# Side-chain replacements in an antibody Fv against ammonia monooxygenase

The target was ammonia monooxygenase from Burkholderiaceae, possibly a single domain of it: MKIEELKRDDGVRTMMFECPGCGFLHQVHVAGTNVPVWGWNGCMDRPTFTPSVLVTGVKQLTDEQHETYLKTGALPEAEPLRCHSFVTDGRIQFLDDCMHALAGQTVELSDVE

The starting Fv, with heavy (H:) and light (L:) chains numbered sequentially and target residues left unprefixed, was: VH: QVQLQESGPGLVKPSETLSLTCTVSGFSLSDNNLHWVRQAPGKGLEWLGVIYVEWITAYNTPFTSRLTISVDTSKNQFSLKLSSVTAADTAVYYCARAKALTDIHWGQGTLVTVSS VL: EIVLTQSPDFQSVTPKEKVTITCRASQSIGRFLHWYQQKPDQSPKLLIKHASKLQSGIPSRFSGSGSGTDFTLTINSLEAEDAATYYCQQYLEPPETFGQGTKLEIK

All structures were modeled, and the effects on binding were estimated from them without any experimental test.

Round 1. The first variant had arginine in place of L:Tyr91, a CDR-L3 residue that only grazed the target's Leu25. Predicted affinity decreased sharply, and the starting design remained the incumbent, or best so far. No reliable binding mode emerged, and so faint an original contact did not explain the loss.

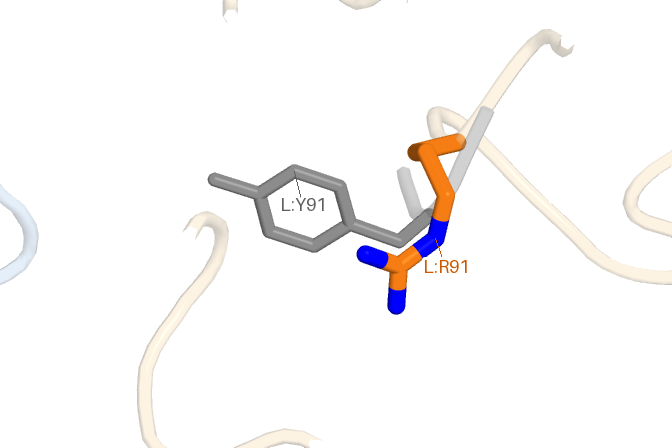
Arginine (new, orange) in place of L:Tyr91 (old, gray), with no target residue, elsewhere blue, near enough to be drawn. Dashes in these pictures mark polar contacts in a single prediction; the text counts only contacts that most of the models share.

Round 2. Glycine in place of H:Ile56 was paired with lysine in place of L:Arg31. The isoleucine had rested on Phe24 and Leu81, while the arginine had formed a salt bridge and a backbone hydrogen bond with Glu4. The pair was predicted to be harmful. The variant could not be placed with confidence; lost hydrophobic surface, altered salt-bridge geometry or both may have been responsible.

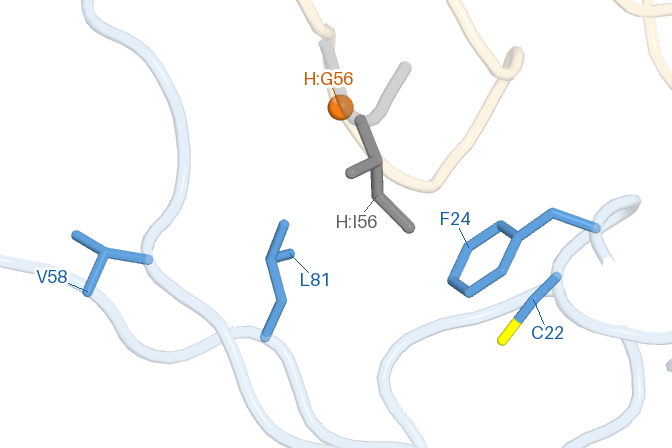
Glycine in place of H:Ile56, with target Cys22, Phe24, Val58 and Leu81.

Round 3. Glycine stood in place of L:Phe32, whose ring had lain against Met16, Leu25 and Val112. This was predicted to destabilize the complex severely. The binding geometry became uncertain, probably because glycine left nothing to cover this hydrophobic patch.

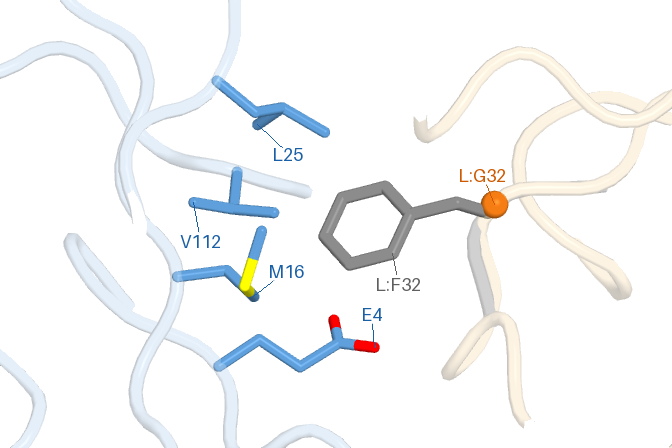
Glycine in place of L:Phe32, overlaid on the earlier pose, with target Met16, Leu25 and Val112.

Round 4. Lysine was tried in place of H:Leu101, which had contacted Glu18 and Leu25 from CDR-H3. Predicted affinity hardly moved, and the incumbent stayed. Lysine kept only the Glu18 contact, where charge attraction may have made up for losing Leu25.

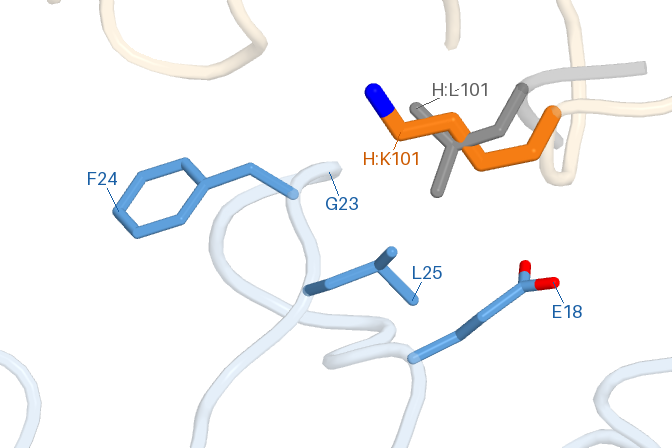
Lysine in place of H:Leu101, with target Glu18, Gly23, Phe24 and Leu25.

Round 5. Threonine went in place of H:Ala100, which had just brushed Glu18. Predicted affinity increased, and the variant became the incumbent. Threonine itself still scarcely reached Glu18, but the backbone of H:Leu101 gained a hydrogen bond to that glutamate, and H:Asn33 settled against Gly23. The benefit seemed indirect, perhaps from the branched side chain adjusting the shape of CDR-H3.

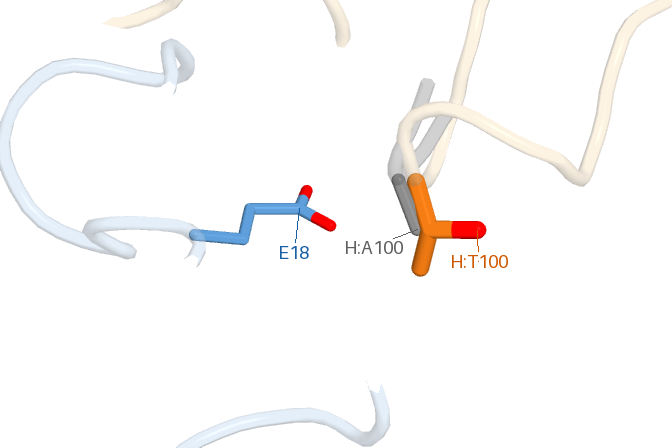
Threonine in place of H:Ala100, with target Glu18.

Round 6. In CDR-H2, lysine was put in place of H:Val53, which had made only marginal contact with Cys22 and Gly23. The replacement was predicted to stabilize the complex greatly and was carried forward. Lysine lay along Pro20, Cys22 and Gly23. Elsewhere, H:Trp55 gained contacts with Met99 and His100 and the H:Leu67 backbone hydrogen-bonded to His66, although L:Leu92 lost Leu6. The longer side chain probably reached a target loop that valine could not fully engage.

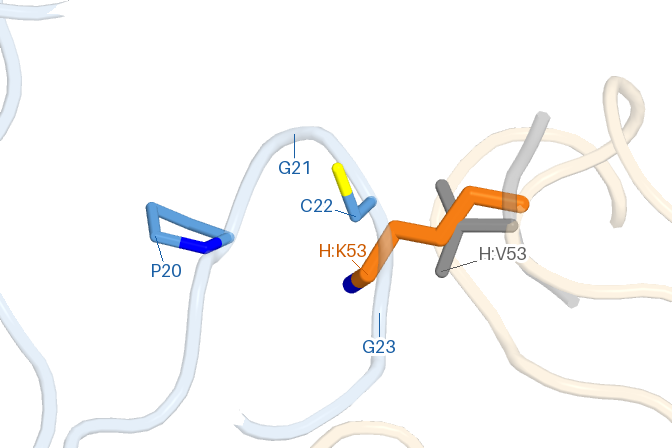
Lysine in place of H:Val53, with target Pro20, Gly21, Cys22 and Gly23.

Round 7. Methionine was tested in place of L:Ile29, a residue only lightly in touch with Leu6. The change was predicted to be harmless, but offered no advantage and was not kept. L:Leu92 regained Leu6, while methionine stayed as peripheral as isoleucine, suggesting that neither contributed much directly.

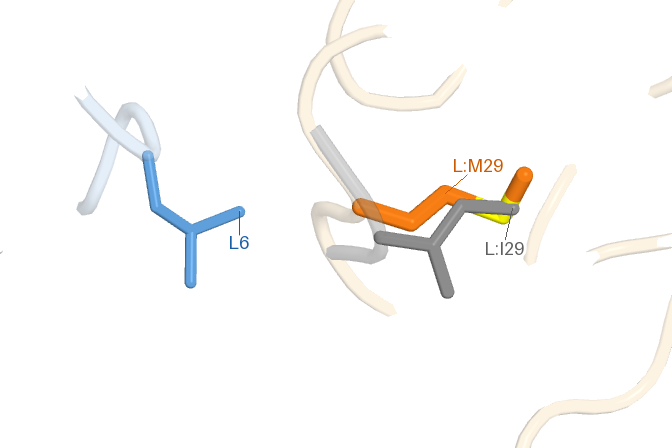
Methionine in place of L:Ile29, with target Leu6.

Round 8. Glycine was put in place of H:Trp55, which had hydrogen-bonded to the Cys22 backbone and pressed against Cys22, Met99 and His100. Predicted affinity decreased. Glycine made no lasting target contact, H:Lys53 lost Pro20, and the H:Leu67 bond to His66 disappeared, though L:Leu92 again met Leu6. The indole apparently both supplied contact surface and steadied its neighbors.

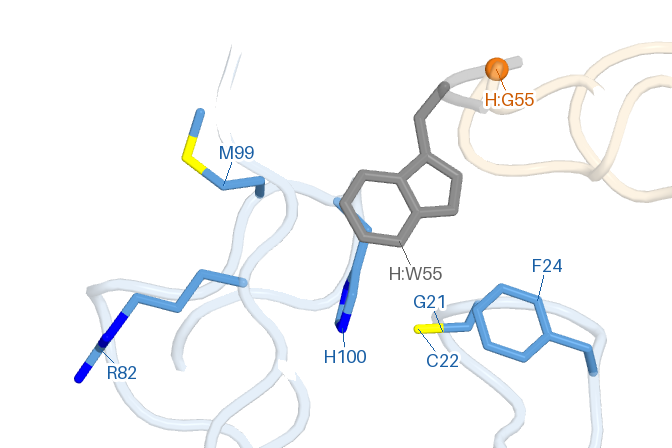
Glycine in place of H:Trp55, with target Cys22, Arg82, Met99 and His100.

Round 9. CDR-L1 received alanine in place of L:Ser28 and alanine in place of L:Gly30. Serine had hydrogen-bonded to the Lys7 backbone, and glycine had skimmed Glu4 and Leu6. Together the replacements were predicted to be helpful, and both entered the incumbent. L:Ala28 lacked the hydrogen bond, but L:Ala30 fitted against Glu4 and Leu6. H:Trp55 also gained Leu81 and L:Lys53 gained Glu113, while H:Thr68 lost Asp63. The methyl group of L:Ala30 may have filled a small gap, although neither replacement was tested alone.

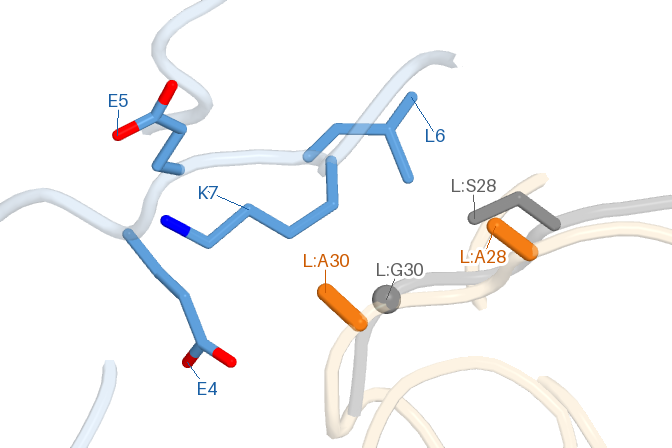
Alanines in place of L:Ser28 and L:Gly30, with target Glu4, Glu5, Leu6 and Lys7.

Round 10. Proline went in place of H:Tyr52, whose ring had leaned on Phe24. This was predicted to destabilize the complex. Proline still touched Phe24, but H:Ile56 no longer did, and L:Lys53 parted from Glu113. Losing the aromatic ring or constraining the backbone may have disturbed the fit of CDR-H2.

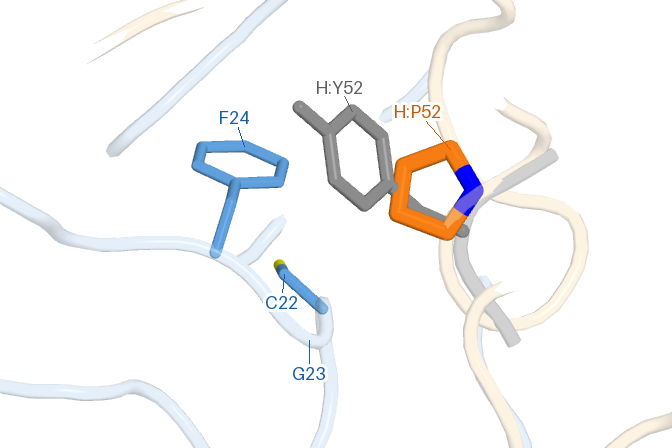
Proline in place of H:Tyr52, with target Cys22, Gly23 and Phe24.

Round 11. Valine was tried in place of H:Ile56, the partner of Phe24 and Leu81. Predicted affinity was essentially unchanged, so isoleucine stayed. Valine preserved both contacts, and H:Trp55 also reached Phe24. A slightly smaller branched hydrophobic group appeared sufficient.

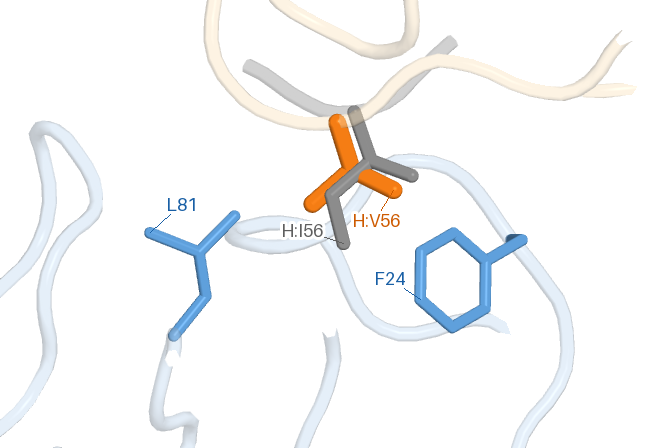
Valine in place of H:Ile56, with target Phe24 and Leu81.

Round 12. Lysine stood in place of L:Ala30, which had sat against Glu4 and Leu6. A large decrease in predicted affinity followed. Modeling gave no dependable arrangement of the complex. Despite the acidic residue nearby, a space that suited a methyl group was probably too tight for lysine.

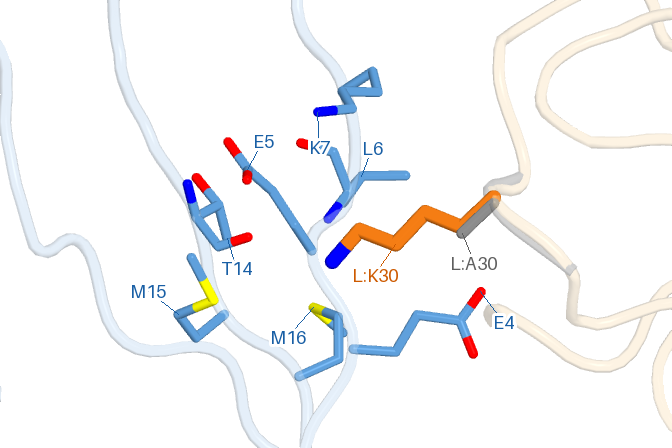
Lysine in place of L:Ala30, overlaid on the earlier pose, with target Glu4, Leu6, Thr14 and Met16.

Round 13. Arginine was introduced in place of L:Leu92, which contacted Leu6 in the incumbent. The replacement was predicted to be very harmful. The orientation of the Fv was left in doubt, plausibly because a bulky charged group suited the nonpolar surface around Leu6 and Met16 poorly.

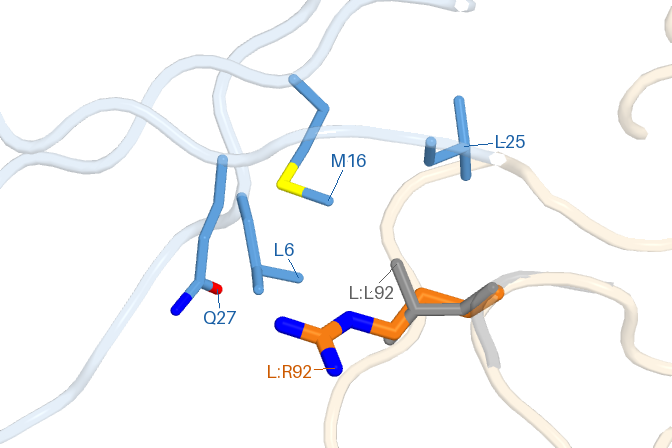
Arginine in place of L:Leu92, overlaid on the earlier pose, with target Leu6, Met16, Leu25 and Gln27.

Round 14. Glutamine in place of H:Tyr52 accompanied proline in place of H:Leu101. Tyrosine had contacted Phe24; leucine had touched Glu18 and Leu25 and hydrogen-bonded to Glu18 through its backbone. Predicted affinity decreased steeply. Glutamine kept Phe24, while proline, which has no amide hydrogen, still touched Glu18 but lost the bond and Leu25. Contacts with Pro20, Cys22 and Gly23 also vanished, and gains at Gln60, Glu4 and Leu25 by other residues evidently did not compensate. Either replacement could have contributed.

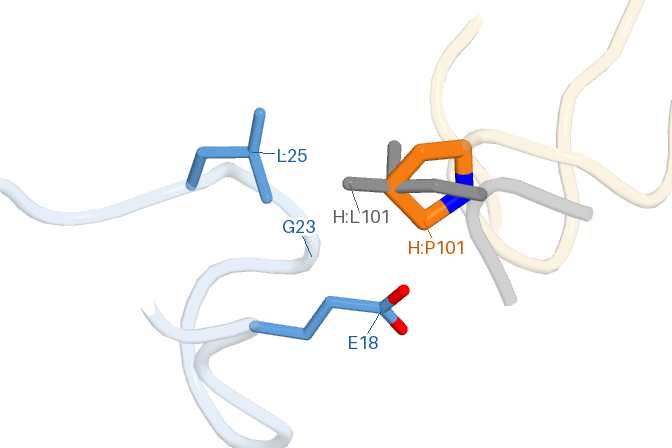
Proline in place of H:Leu101, with target Glu18, Gly23 and Leu25.

Round 15. Isoleucine went in place of L:Ala28, which had lain just within reach of Leu6 and Lys7. The predicted effect was neutral, and alanine was retained. Isoleucine made fuller contact with Leu6, Lys7 and Arg8, but this edge of the site was perhaps too exposed to reward it.

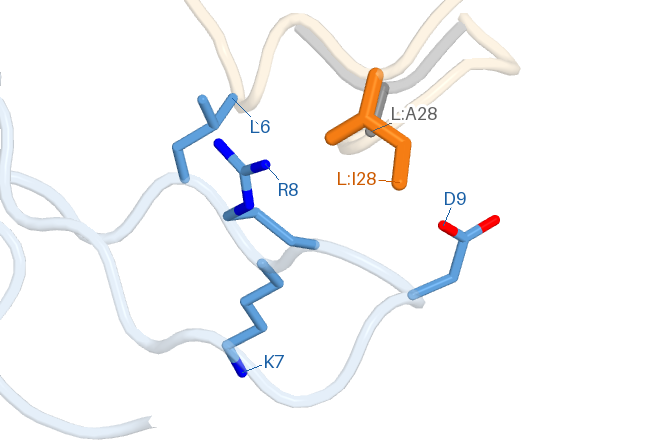
Isoleucine in place of L:Ala28, with target Leu6, Lys7, Arg8 and Asp9.

Round 16. Methionine was tested in place of H:Tyr52, the neighbor of Phe24. It was predicted to destabilize the complex strongly. Methionine still met Phe24, yet H:Asn33 lost its packing against Gly23, H:Lys53 against Pro20, and H:Trp55 against Cys22. The same losses had appeared in round 14, suggesting that the flat ring helped hold these residues against the target loop.

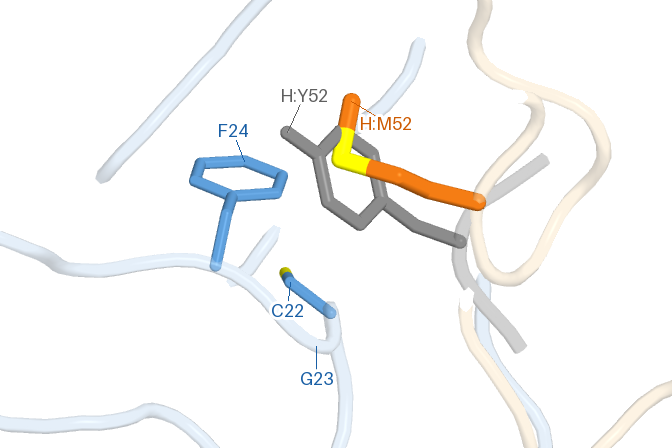
Methionine in place of H:Tyr52, with target Cys22, Gly23 and Phe24.

Round 17. Phenylalanine in place of H:Tyr52 was combined with arginine in place of H:Lys53. Tyrosine had rested on Phe24, and lysine had lain along Pro20, Cys22 and Gly23, hydrogen-bonding to the Pro20 backbone. The pair was predicted to be harmless but no better, and the incumbent stood. Phenylalanine touched Gly23 and Phe24; arginine kept the hydrogen bond but not the packing at Pro20, and L:Lys53 lost Glu113. An aromatic ring beside a long hydrogen-bond donor seemed to preserve the essential chemistry.

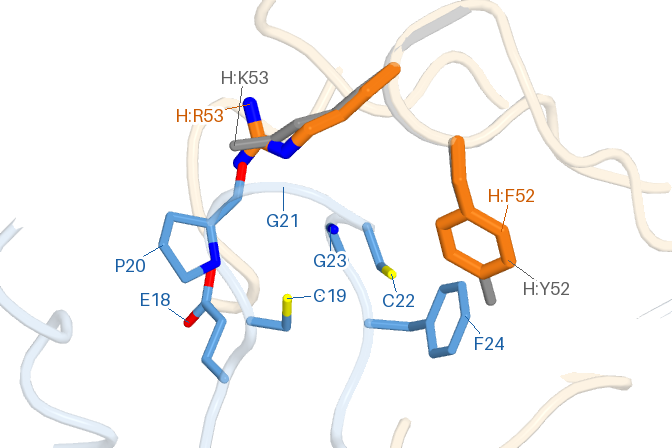
Phenylalanine in place of H:Tyr52 and arginine in place of H:Lys53, with target residues Glu18 through Phe24.

The best design overall was the incumbent from round 9, whose predicted affinity was far above that of the start. It carried H:Lys53, H:Thr100, L:Ala28 and L:Ala30: VH: QVQLQESGPGLVKPSETLSLTCTVSGFSLSDNNLHWVRQAPGKGLEWLGVIYKEWITAYNTPFTSRLTISVDTSKNQFSLKLSSVTAADTAVYYCARAKTLTDIHWGQGTLVTVSS VL: EIVLTQSPDFQSVTPKEKVTITCRASQAIARFLHWYQQKPDQSPKLLIKHASKLQSGIPSRFSGSGSGTDFTLTINSLEAEDAATYYCQQYLEPPETFGQGTKLEIK

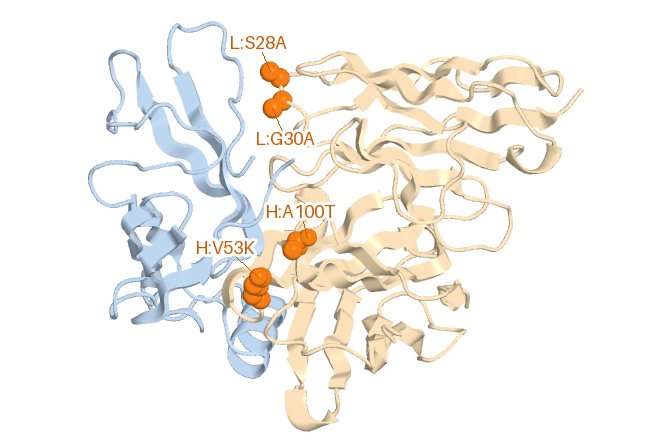
The final complex, with the target pale blue, the Fv pale orange and side chains that differ from the start as orange spheres.

On the heavy chain, the predictions favored a close fit to the target stretch from Glu18 to Leu25. This meant an aromatic ring at H:52, a long basic donor at H:53 to reach the Pro20 backbone, tryptophan at H:55, and isoleucine or valine at H:56 against Phe24 and Leu81. Threonine was preferred to alanine at H:100, while H:101 accepted leucine or lysine.

On the light chain, they favored phenylalanine at L:32 and leucine at L:92 over the hydrophobic patch of Leu6, Met16 and Leu25, with tyrosine retained at L:91 and a small residue at L:30. L:Arg31, L:His50 and L:Lys53 complemented the acidic Glu4 and Glu113, and L:28 and L:29 tolerated some variation. The predictions argued against reducing the aromatic contact residues to glycine, giving up the aromatic ring at H:52, or placing long charged side chains at L:30, L:91 or L:92.